Designing a minibinder for a CENP-V/GFA domain-containing protein

How can a small helical protein cover greasy side chains while also satisfying the polar groups between them, which would otherwise bond to water? That is the problem posed by a patch of strands and loops on the target, a CENP-V/GFA domain-containing protein from Phyllobacteriaceae. All structures and binding effects here are computed, and only experiments could confirm them.

Target sequence: MTRIETGSCFCGCIRAEMHGDPFWICSDHDDDCRKAIGSPLTVWVGYRPAQFRLLTGTPKTFSRTPGVLRTFCADCGTSIAYLDQGLREELYVTIGFFDHPERFAPQAHAYWDMKLPWVEFHDDLPRVEKYSRRRDPAVGNPADR

Starting 80-residue binder: QEELSYLEQLFVLQSREHLRREEERNGKAGGLDVQTMSEEQQDRLFRQFAEQNARQYLYLSEERKRELFELAVRIYREEQ

Folding the sequences together gives this model.
């Protein structure tokens, strides 16, 4: 049986399914993501782009850096996903979009060097100073763009 | 019959919205009618959409963008 997880925005107009397992889950302390989301950190659930299937509604898109997309509900503001097209096999979904977010525990902290000083954690997870996952060296990471 | 990536799904959905907006803007009485538009009209709508959204879809090839836009037109027509 293929795992299916569901997600929806706060107003319910955007609904989606994620098919199969995520490849990575991290707590992201990056300052660009902090500003874009409006939260001290963001928990991202990583999928391959074909695993994400929109059922209803149309996310609005924003692109500051060419080829980098942030998507959200235009009606209620819920942030949905981050996509850097230079990382062809990586789509990151905000944990808050999932109907059952308790099923998605982070595996690491990314951009630990950017963590706000008053945010504290008692977990034993790896604290990575740049980003949480090795990537293709030719592409780089979102913070360098 | 392939599965669309999230980026491709967005392209199709936003193309359908572009078609809707342009049909509304041009009116029914002699402007644009997506049901009956010529291939030339379709190509102009495609180029307009692709240029307006070039930043967002940078890594989709021209060929793939055309395929997805054609799919959007078919879906739009079927929903009318």
């Amino acid at each position: 049986m293929t795992r299916i997880e569901t997600g929806s925005c706060f107003c319910g107009c955007i609904r989606a399914e994620m098919h199969g397992d995520p490849f990575w889950i991290c707590s992201d302390h990056d300052d660009d993501c902090r500003k874009a989301i409006g939260s001290p950190l963001t928990v991202w659930v990583g999928y391959r782009p074909a695993q994400f299937r929109l059922l209803t509604g149309t996310p609005k898109t924003f692109s500051r850096t060419p080829g980098v997309l942030r998507t959200f509900c235009a009606d209620c503001g819920t942030s949905i996903a981050y996509l850097d097209q230079g990382l062809r096999e990586e789509l990151y979904v905000t944990i808050g979009f999932f109907d059952h977010p308790e099923r998605f525990a982070p595996q690491a902290h990314a951009y630990w060097d950017m963590k706000l000083p008053w945010v504290e954690f008692h977990d034993d997870l790896p604290r990575v100073e740049k980003y949480s996952r090795r990537r293709d060296p030719a592409v780089g990471n979102p913070a360098d763009r | 019959q392939e599965e669309l990536s999230y980026l491709e799904q967005l392209f199709v959905l936003q193309s359908r919205e572009h078609l809707r907006r342009e049909e509304e803007r041009n009116g029914k009485a002699g402007g644009l009618d997506v049901q009956t538009m010529s291939e030339e009209q379709q190509d102009r709508l495609f180029r307009q959409f692709a240029e307006q959204n070039a930043r967002q879809y940078l890594y989709l090839s021209e060929e793939r963008k055309r395929e997805l836009f054609e799919l959007a037109v078919r879906i739009y027509r079927e929903e009318q």

Each candidate is compared with the parent sequence, the best design so far, and its mutations carry forward only where stated. Residues are the binder's unless assigned to the target.

Problem: Glu3 forms a salt bridge with target Arg53, and Leu7 rests against target Leu83 and Gln85. After Glu3Asp and Leu7Lys, does predicted binding go down?

Solution: Yes, sharply, and no reliable complex emerges. The shorter acid may miss its partner, or lysine may bring charge into a greasy contact.

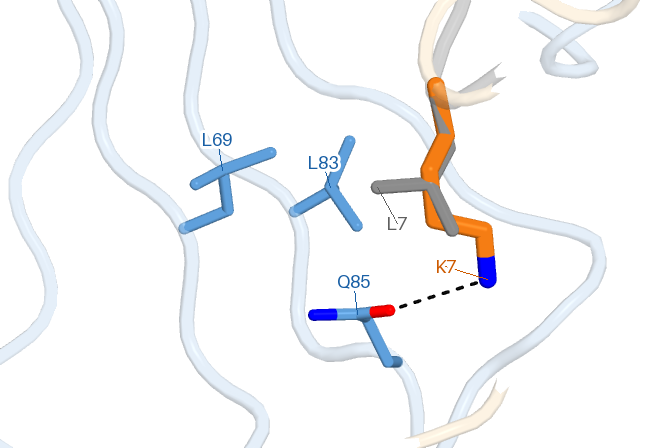
Leu7Lys, with the old side chain gray, the new one orange, and target Leu69, Leu83 and Gln85 blue. The close-ups each come from a single predicted structure, whose polar contacts are dashed; only those that persist from model to model count as bonds in the text.

Problem: Leu10, in the first helix, touches target Pro59. Leu58 lies against target Pro66 and Gly67, and its backbone hydrogen-bonds to target Gln85. Does the Leu10Pro, Leu58Arg candidate outperform the parent sequence?

Solution: No, it is predicted to underperform badly, and its placement is uncertain. Proline probably disrupts the helix, though arginine may also fit poorly.

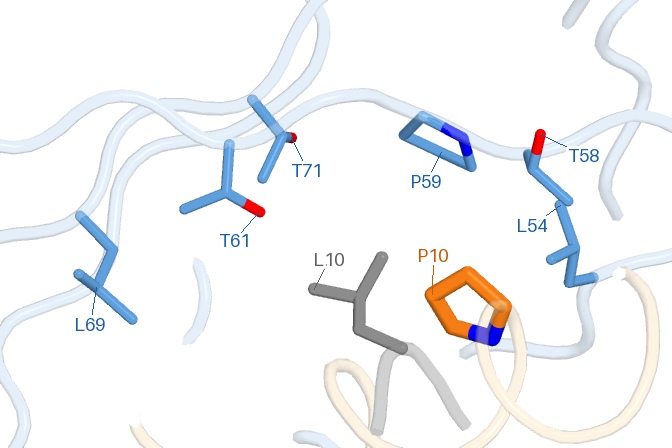
Leu10Pro near target Leu54, Pro59 and Leu69.

Problem: Gln9 hydrogen-bonds to the backbone of target Phe52 and Leu54, while Leu13 touches target Thr58. In which direction, if any, do Gln9His and Leu13His move binding?

Solution: Downward: modelled binding deteriorates greatly. No dependable structure shows why, but a rigid histidine ring may be unable to reproduce glutamine's bonds to the strand.

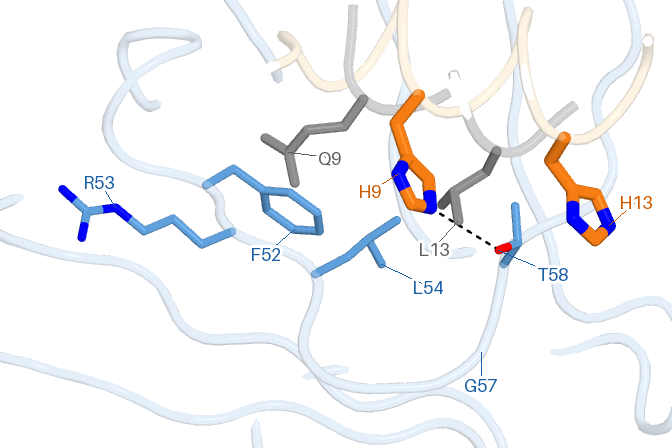
Gln9His and Leu13His beside target Phe52, Leu54 and Thr58.

Problem: Gln14, in the first helix, only grazes target Pro59 and Thr61. How would you characterise the effect of Gln14Tyr?

Solution: Favourable: predicted binding improves, and the mutation is kept. Tyr14 lies against target Thr58 and hydrogen-bonds to the backbone of target Pro59, so the larger side chain seems to bridge a gap.

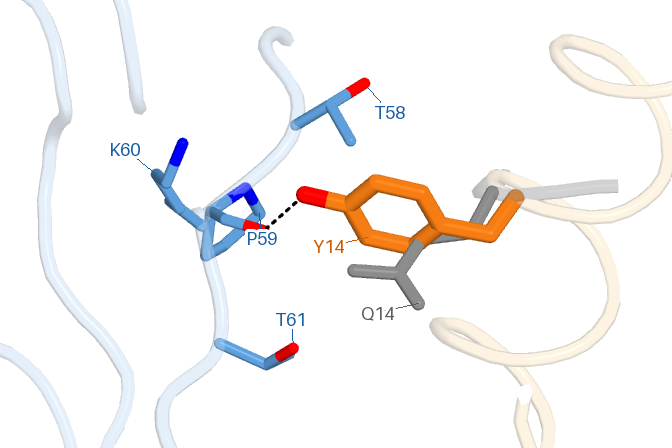
Gln14Tyr beside target Thr58, Pro59 and Thr61.

Problem: Leu7 now touches target Gln85. Arg55, in the second helix, contacts target Ser63 and Pro66 and bonds to the target backbone at Arg64 and Gly67. Would you estimate that Leu7Asn with Arg55Ser strengthens, weakens or preserves binding?

Solution: Weakens, by this estimate. Asn7 gains a hydrogen bond to target Gln85, but Ser55 keeps only the backbone bond to target Gly67. Serine is probably too short to span this loop, although either mutation could contribute.

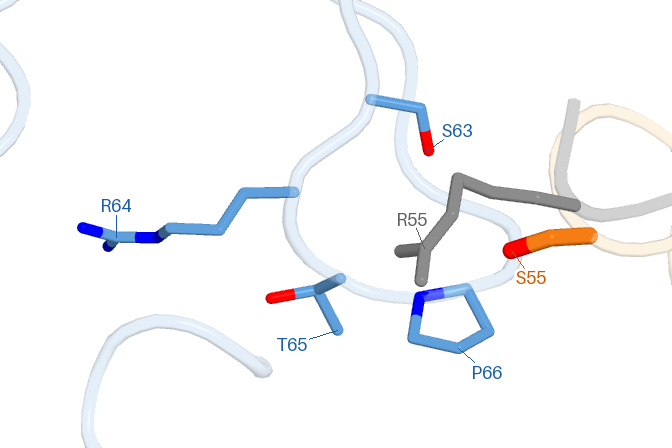
Arg55Ser beside the target loop from Ser63 to Pro66.

Problem: Gln9 bonds to the target strand at Phe52 and Leu54, and Arg55 lies along the target loop from Ser63 to Gly67. What is the expected affinity change for Gln9Tyr with Arg55Leu?

Solution: A large predicted decrease, with no trustworthy bound arrangement. Both replacements plausibly forfeit side-chain hydrogen bonds to the target backbone.

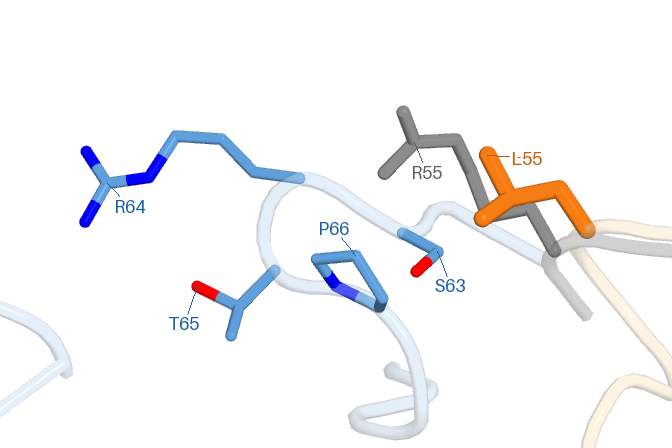
Arg55Leu near target Ser63, Arg64 and Pro66.

Problem: Glu3, in the opening loop, now merely brushes target Ala50. Gln56 touches target Leu69 and bonds through its backbone to target Gln85. After Glu3Pro and Gln56Asn, does binding go down?

Solution: No, it is predicted to go up, and both mutations carry forward. Pro3 settles against target Ala50, while Asn56 keeps the old contacts and adds a hydrogen bond to target Thr61. A stiffer loop, a better placed amide or both could be responsible.

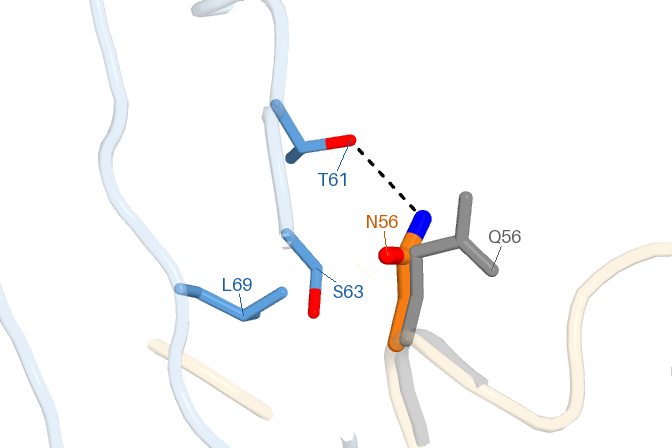
Gln56Asn among target Thr61, Ser63 and Leu69.

Problem: Gln9 still bonds to the backbone of target Phe52 and Leu54, and Leu58 leans on target Pro66. Does the Gln9Met, Leu58Thr candidate outperform the parent sequence?

Solution: No, it is computed to underperform severely and cannot be placed with confidence. Methionine has glutamine's reach without its amide, a likely cost, though the smaller Thr58 may share the blame.

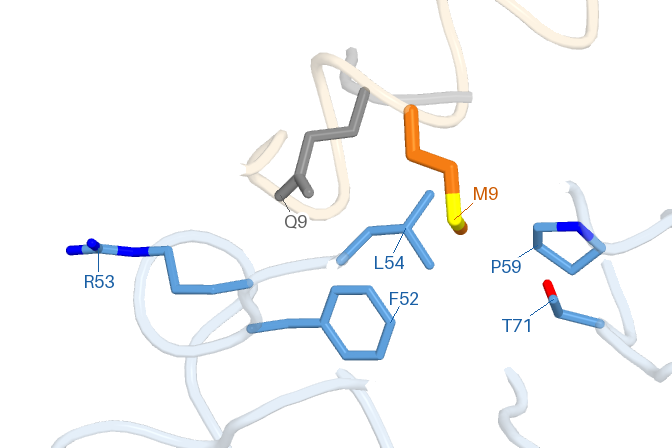
Gln9Met beside target Phe52, Arg53 and Leu54.

Problem: Leu10 covers target Pro59, while Tyr14 bonds to that residue's backbone and touches target Thr58. In which direction, if any, do Leu10Ala and Tyr14His move binding?

Solution: Downward: predicted binding deteriorates steeply. The bound geometry is unresolved, but two smaller side chains would probably leave this loop poorly covered.

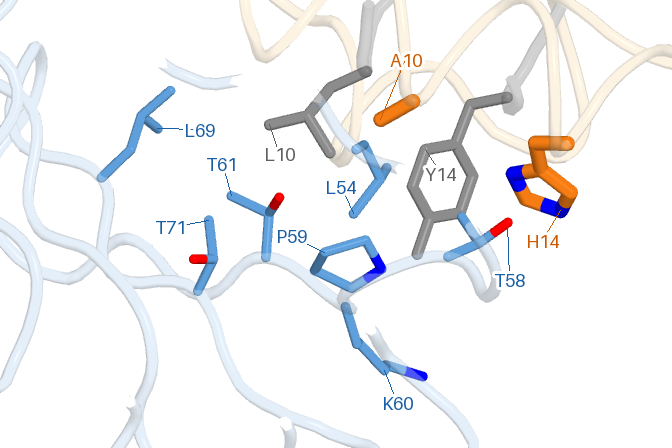
Leu10Ala and Tyr14His around target Thr58, Pro59 and Thr61.

Problem: Asn26, farther along the first helix, makes no lasting target contact. How would you characterise the effect of Asn26Leu?

Solution: Neutral: modelled binding is essentially unaltered, and the parent sequence stays. Leu26 also finds no steady partner, presumably because it lies away from the interface.

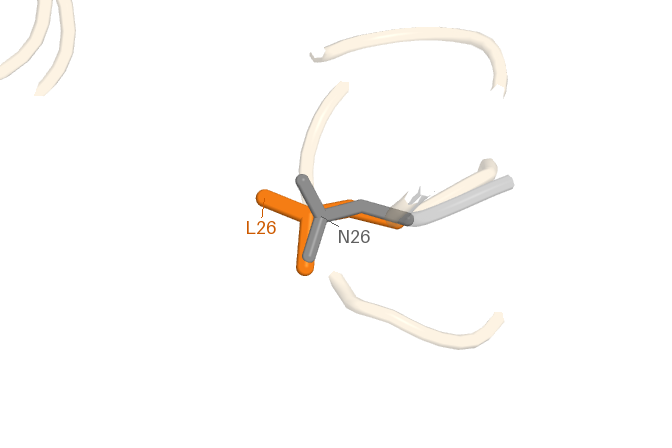
Asn26Leu, with no target residue near enough to draw.

Problem: Tyr14 engages target Thr58 and Pro59. Would you estimate that the reversal Tyr14Gln strengthens, weakens or preserves binding?

Solution: Weakens, by this estimate. Gln14 only skims the loop and loses the hydrogen bond, supporting the idea that tyrosine's reach matters.

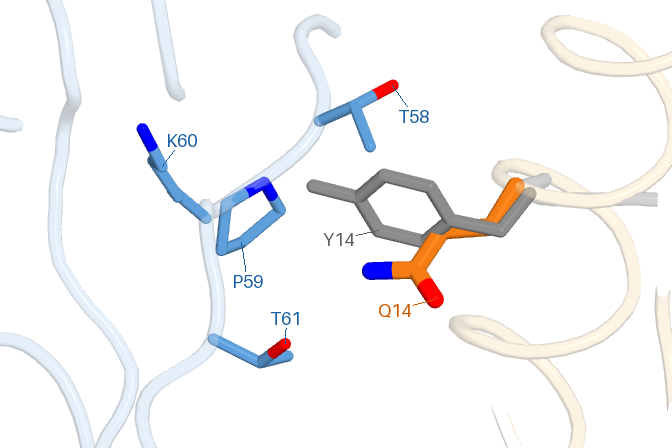
Tyr14Gln opposite target Thr58, Pro59 and Thr61.

Problem: Asn26 has no steady target partner. Tyr59, in the loop after the second helix, touches target Gln85 and Gly86 and bonds through its backbone to the former. What is the expected affinity change for Asn26Leu with Tyr59Thr?

Solution: A predicted increase, and both mutations join the parent sequence. Thr59 keeps the backbone bond, adds a side-chain hydrogen bond to target Gln85, and contacts target Arg88 and Val139. Since Asn26Leu alone makes little difference, threonine's compact shape and hydroxyl probably explain the gain.

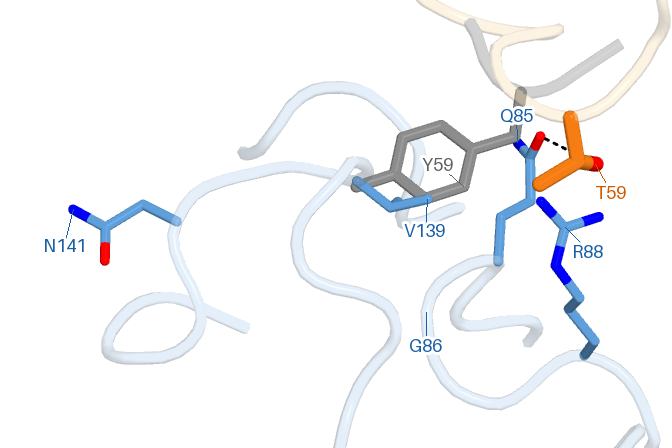
Tyr59Thr among target Gln85, Arg88 and Val139.

Problem: Leu7 touches target Leu83 and Gln85. Leu58 contacts target Pro66, Gly67 and Val139, with a backbone bond to target Gln85. After Leu7Asp and Leu58Ile, does binding go down?

Solution: Yes, predicted binding goes down. Asp7 hydrogen-bonds to target Gln85 but sets a charge against greasy target Leu83, while Ile58 loses target Pro66. Either change could be costly.

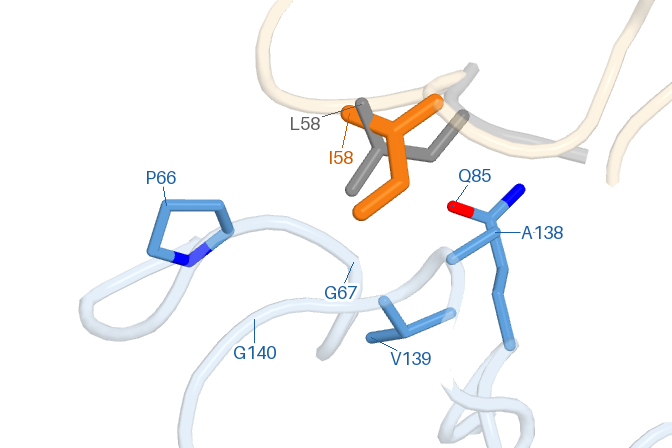
Leu58Ile near target Pro66, Gly67 and Val139.

Problem: Leu4 lightly brushes target Pro49 and Ala50, and Leu58 sits against target Pro66, Gly67 and Val139. Does the Leu4Pro, Leu58Ile candidate outperform the parent sequence?

Solution: No, they are predicted to perform alike, and neither mutation is kept. Pro4 stays peripheral, and Ile58 trades packing against target Pro66 for target Gln85. Isoleucine seems tolerated, which points to Asp7 as the previous candidate's likelier liability.

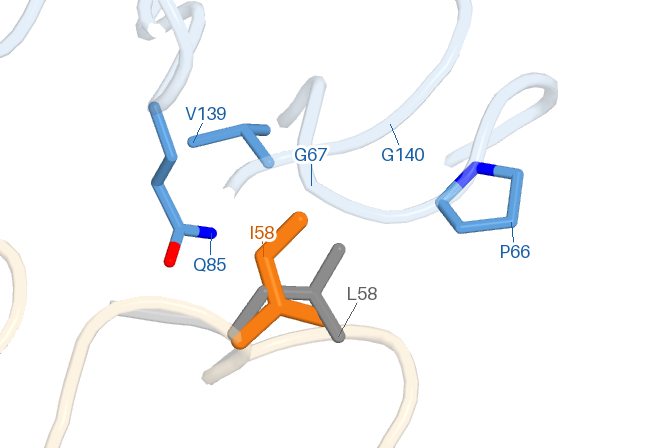
Leu58Ile beside target Pro66, Gln85 and Val139.

Problem: Leu13 rests on target Thr58, while Tyr57 scarcely reaches target Gln85. In which direction, if any, do Leu13Asn and Tyr57Leu move binding?

Solution: Downward: computed binding deteriorates. Leu57 remains marginal and Asn13 gains a hydrogen bond to target Thr58, but Tyr6 loses target Leu54 and Leu10 loses target Pro59. Looser packing along the helix may outweigh the new bond.

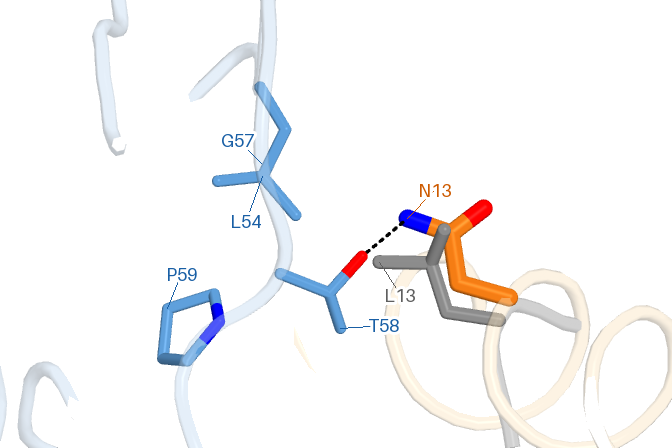
Leu13Asn near target Leu54, Thr58 and Pro59.

Problem: Ser5, just before the first helix, touches target Pro49. How would you characterise the effect of Ser5Leu?

Solution: Unfavourable: predicted binding suffers greatly. Leu5 adds contact with target Ala50, but Tyr6 loses target Ala81, Leu58 loses target Val139, and Arg55 loses a hydrogen bond to target Ser63. The extra bulk may shift the binder, or serine may help cap the helix; the contacts alone hardly explain so large a drop.

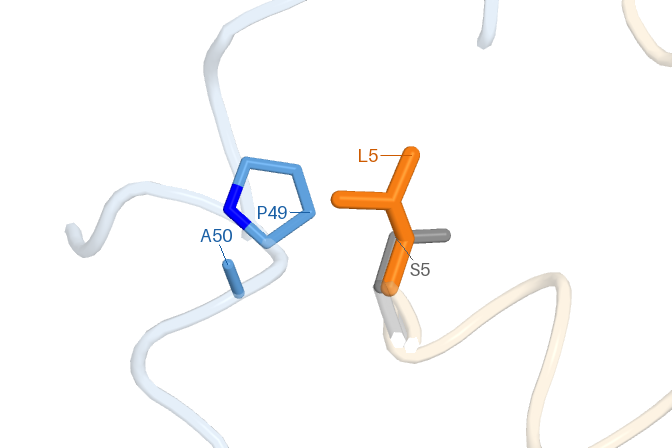
Ser5Leu beside target Pro49 and Ala50.

The best design overall carries Glu3Pro, Gln14Tyr, Asn26Leu, Gln56Asn and Tyr59Thr. It ranks far above the start in predicted binding, and its interface is modelled with confidence.

Final sequence: QEPLSYLEQLFVLYSREHLRREEERLGKAGGLDVQTMSEEQQDRLFRQFAEQNARNYLTLSEERKRELFELAVRIYREEQ

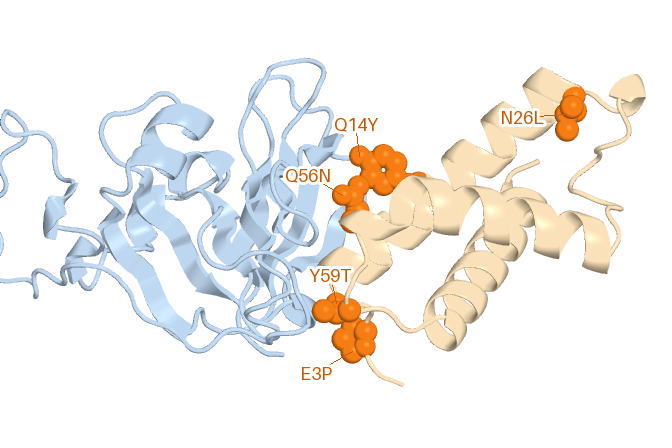
The final complex, with the target pale blue, the binder pale orange, and side chains that differ from the start as orange spheres.

The predictions favour a binder that holds this target with two segments. In the first helix, Tyr6 nestles among target Phe52, Leu54, Ala81 and Leu91 and hydrogen-bonds to target Pro49 and Thr71, though no candidate tests its replacement. Around it, they favour a small serine at 5, a glutamine amide at 9 for the target's strand backbone, leucines at 7, 10 and 13, and tyrosine at 14. In the second segment, they favour a long arginine at 55, asparagine at 56, leucine or isoleucine at 58, and threonine at 59, the last three positions all bonding to target Gln85.

The preferences at 5, 14 and 59 are the best isolated, while the others rest on paired mutations. With that caution, the predictions argue against bulk at 5, charge at 7, losing the amide at 9, proline within the first helix, and trading broad packing for a single new hydrogen bond.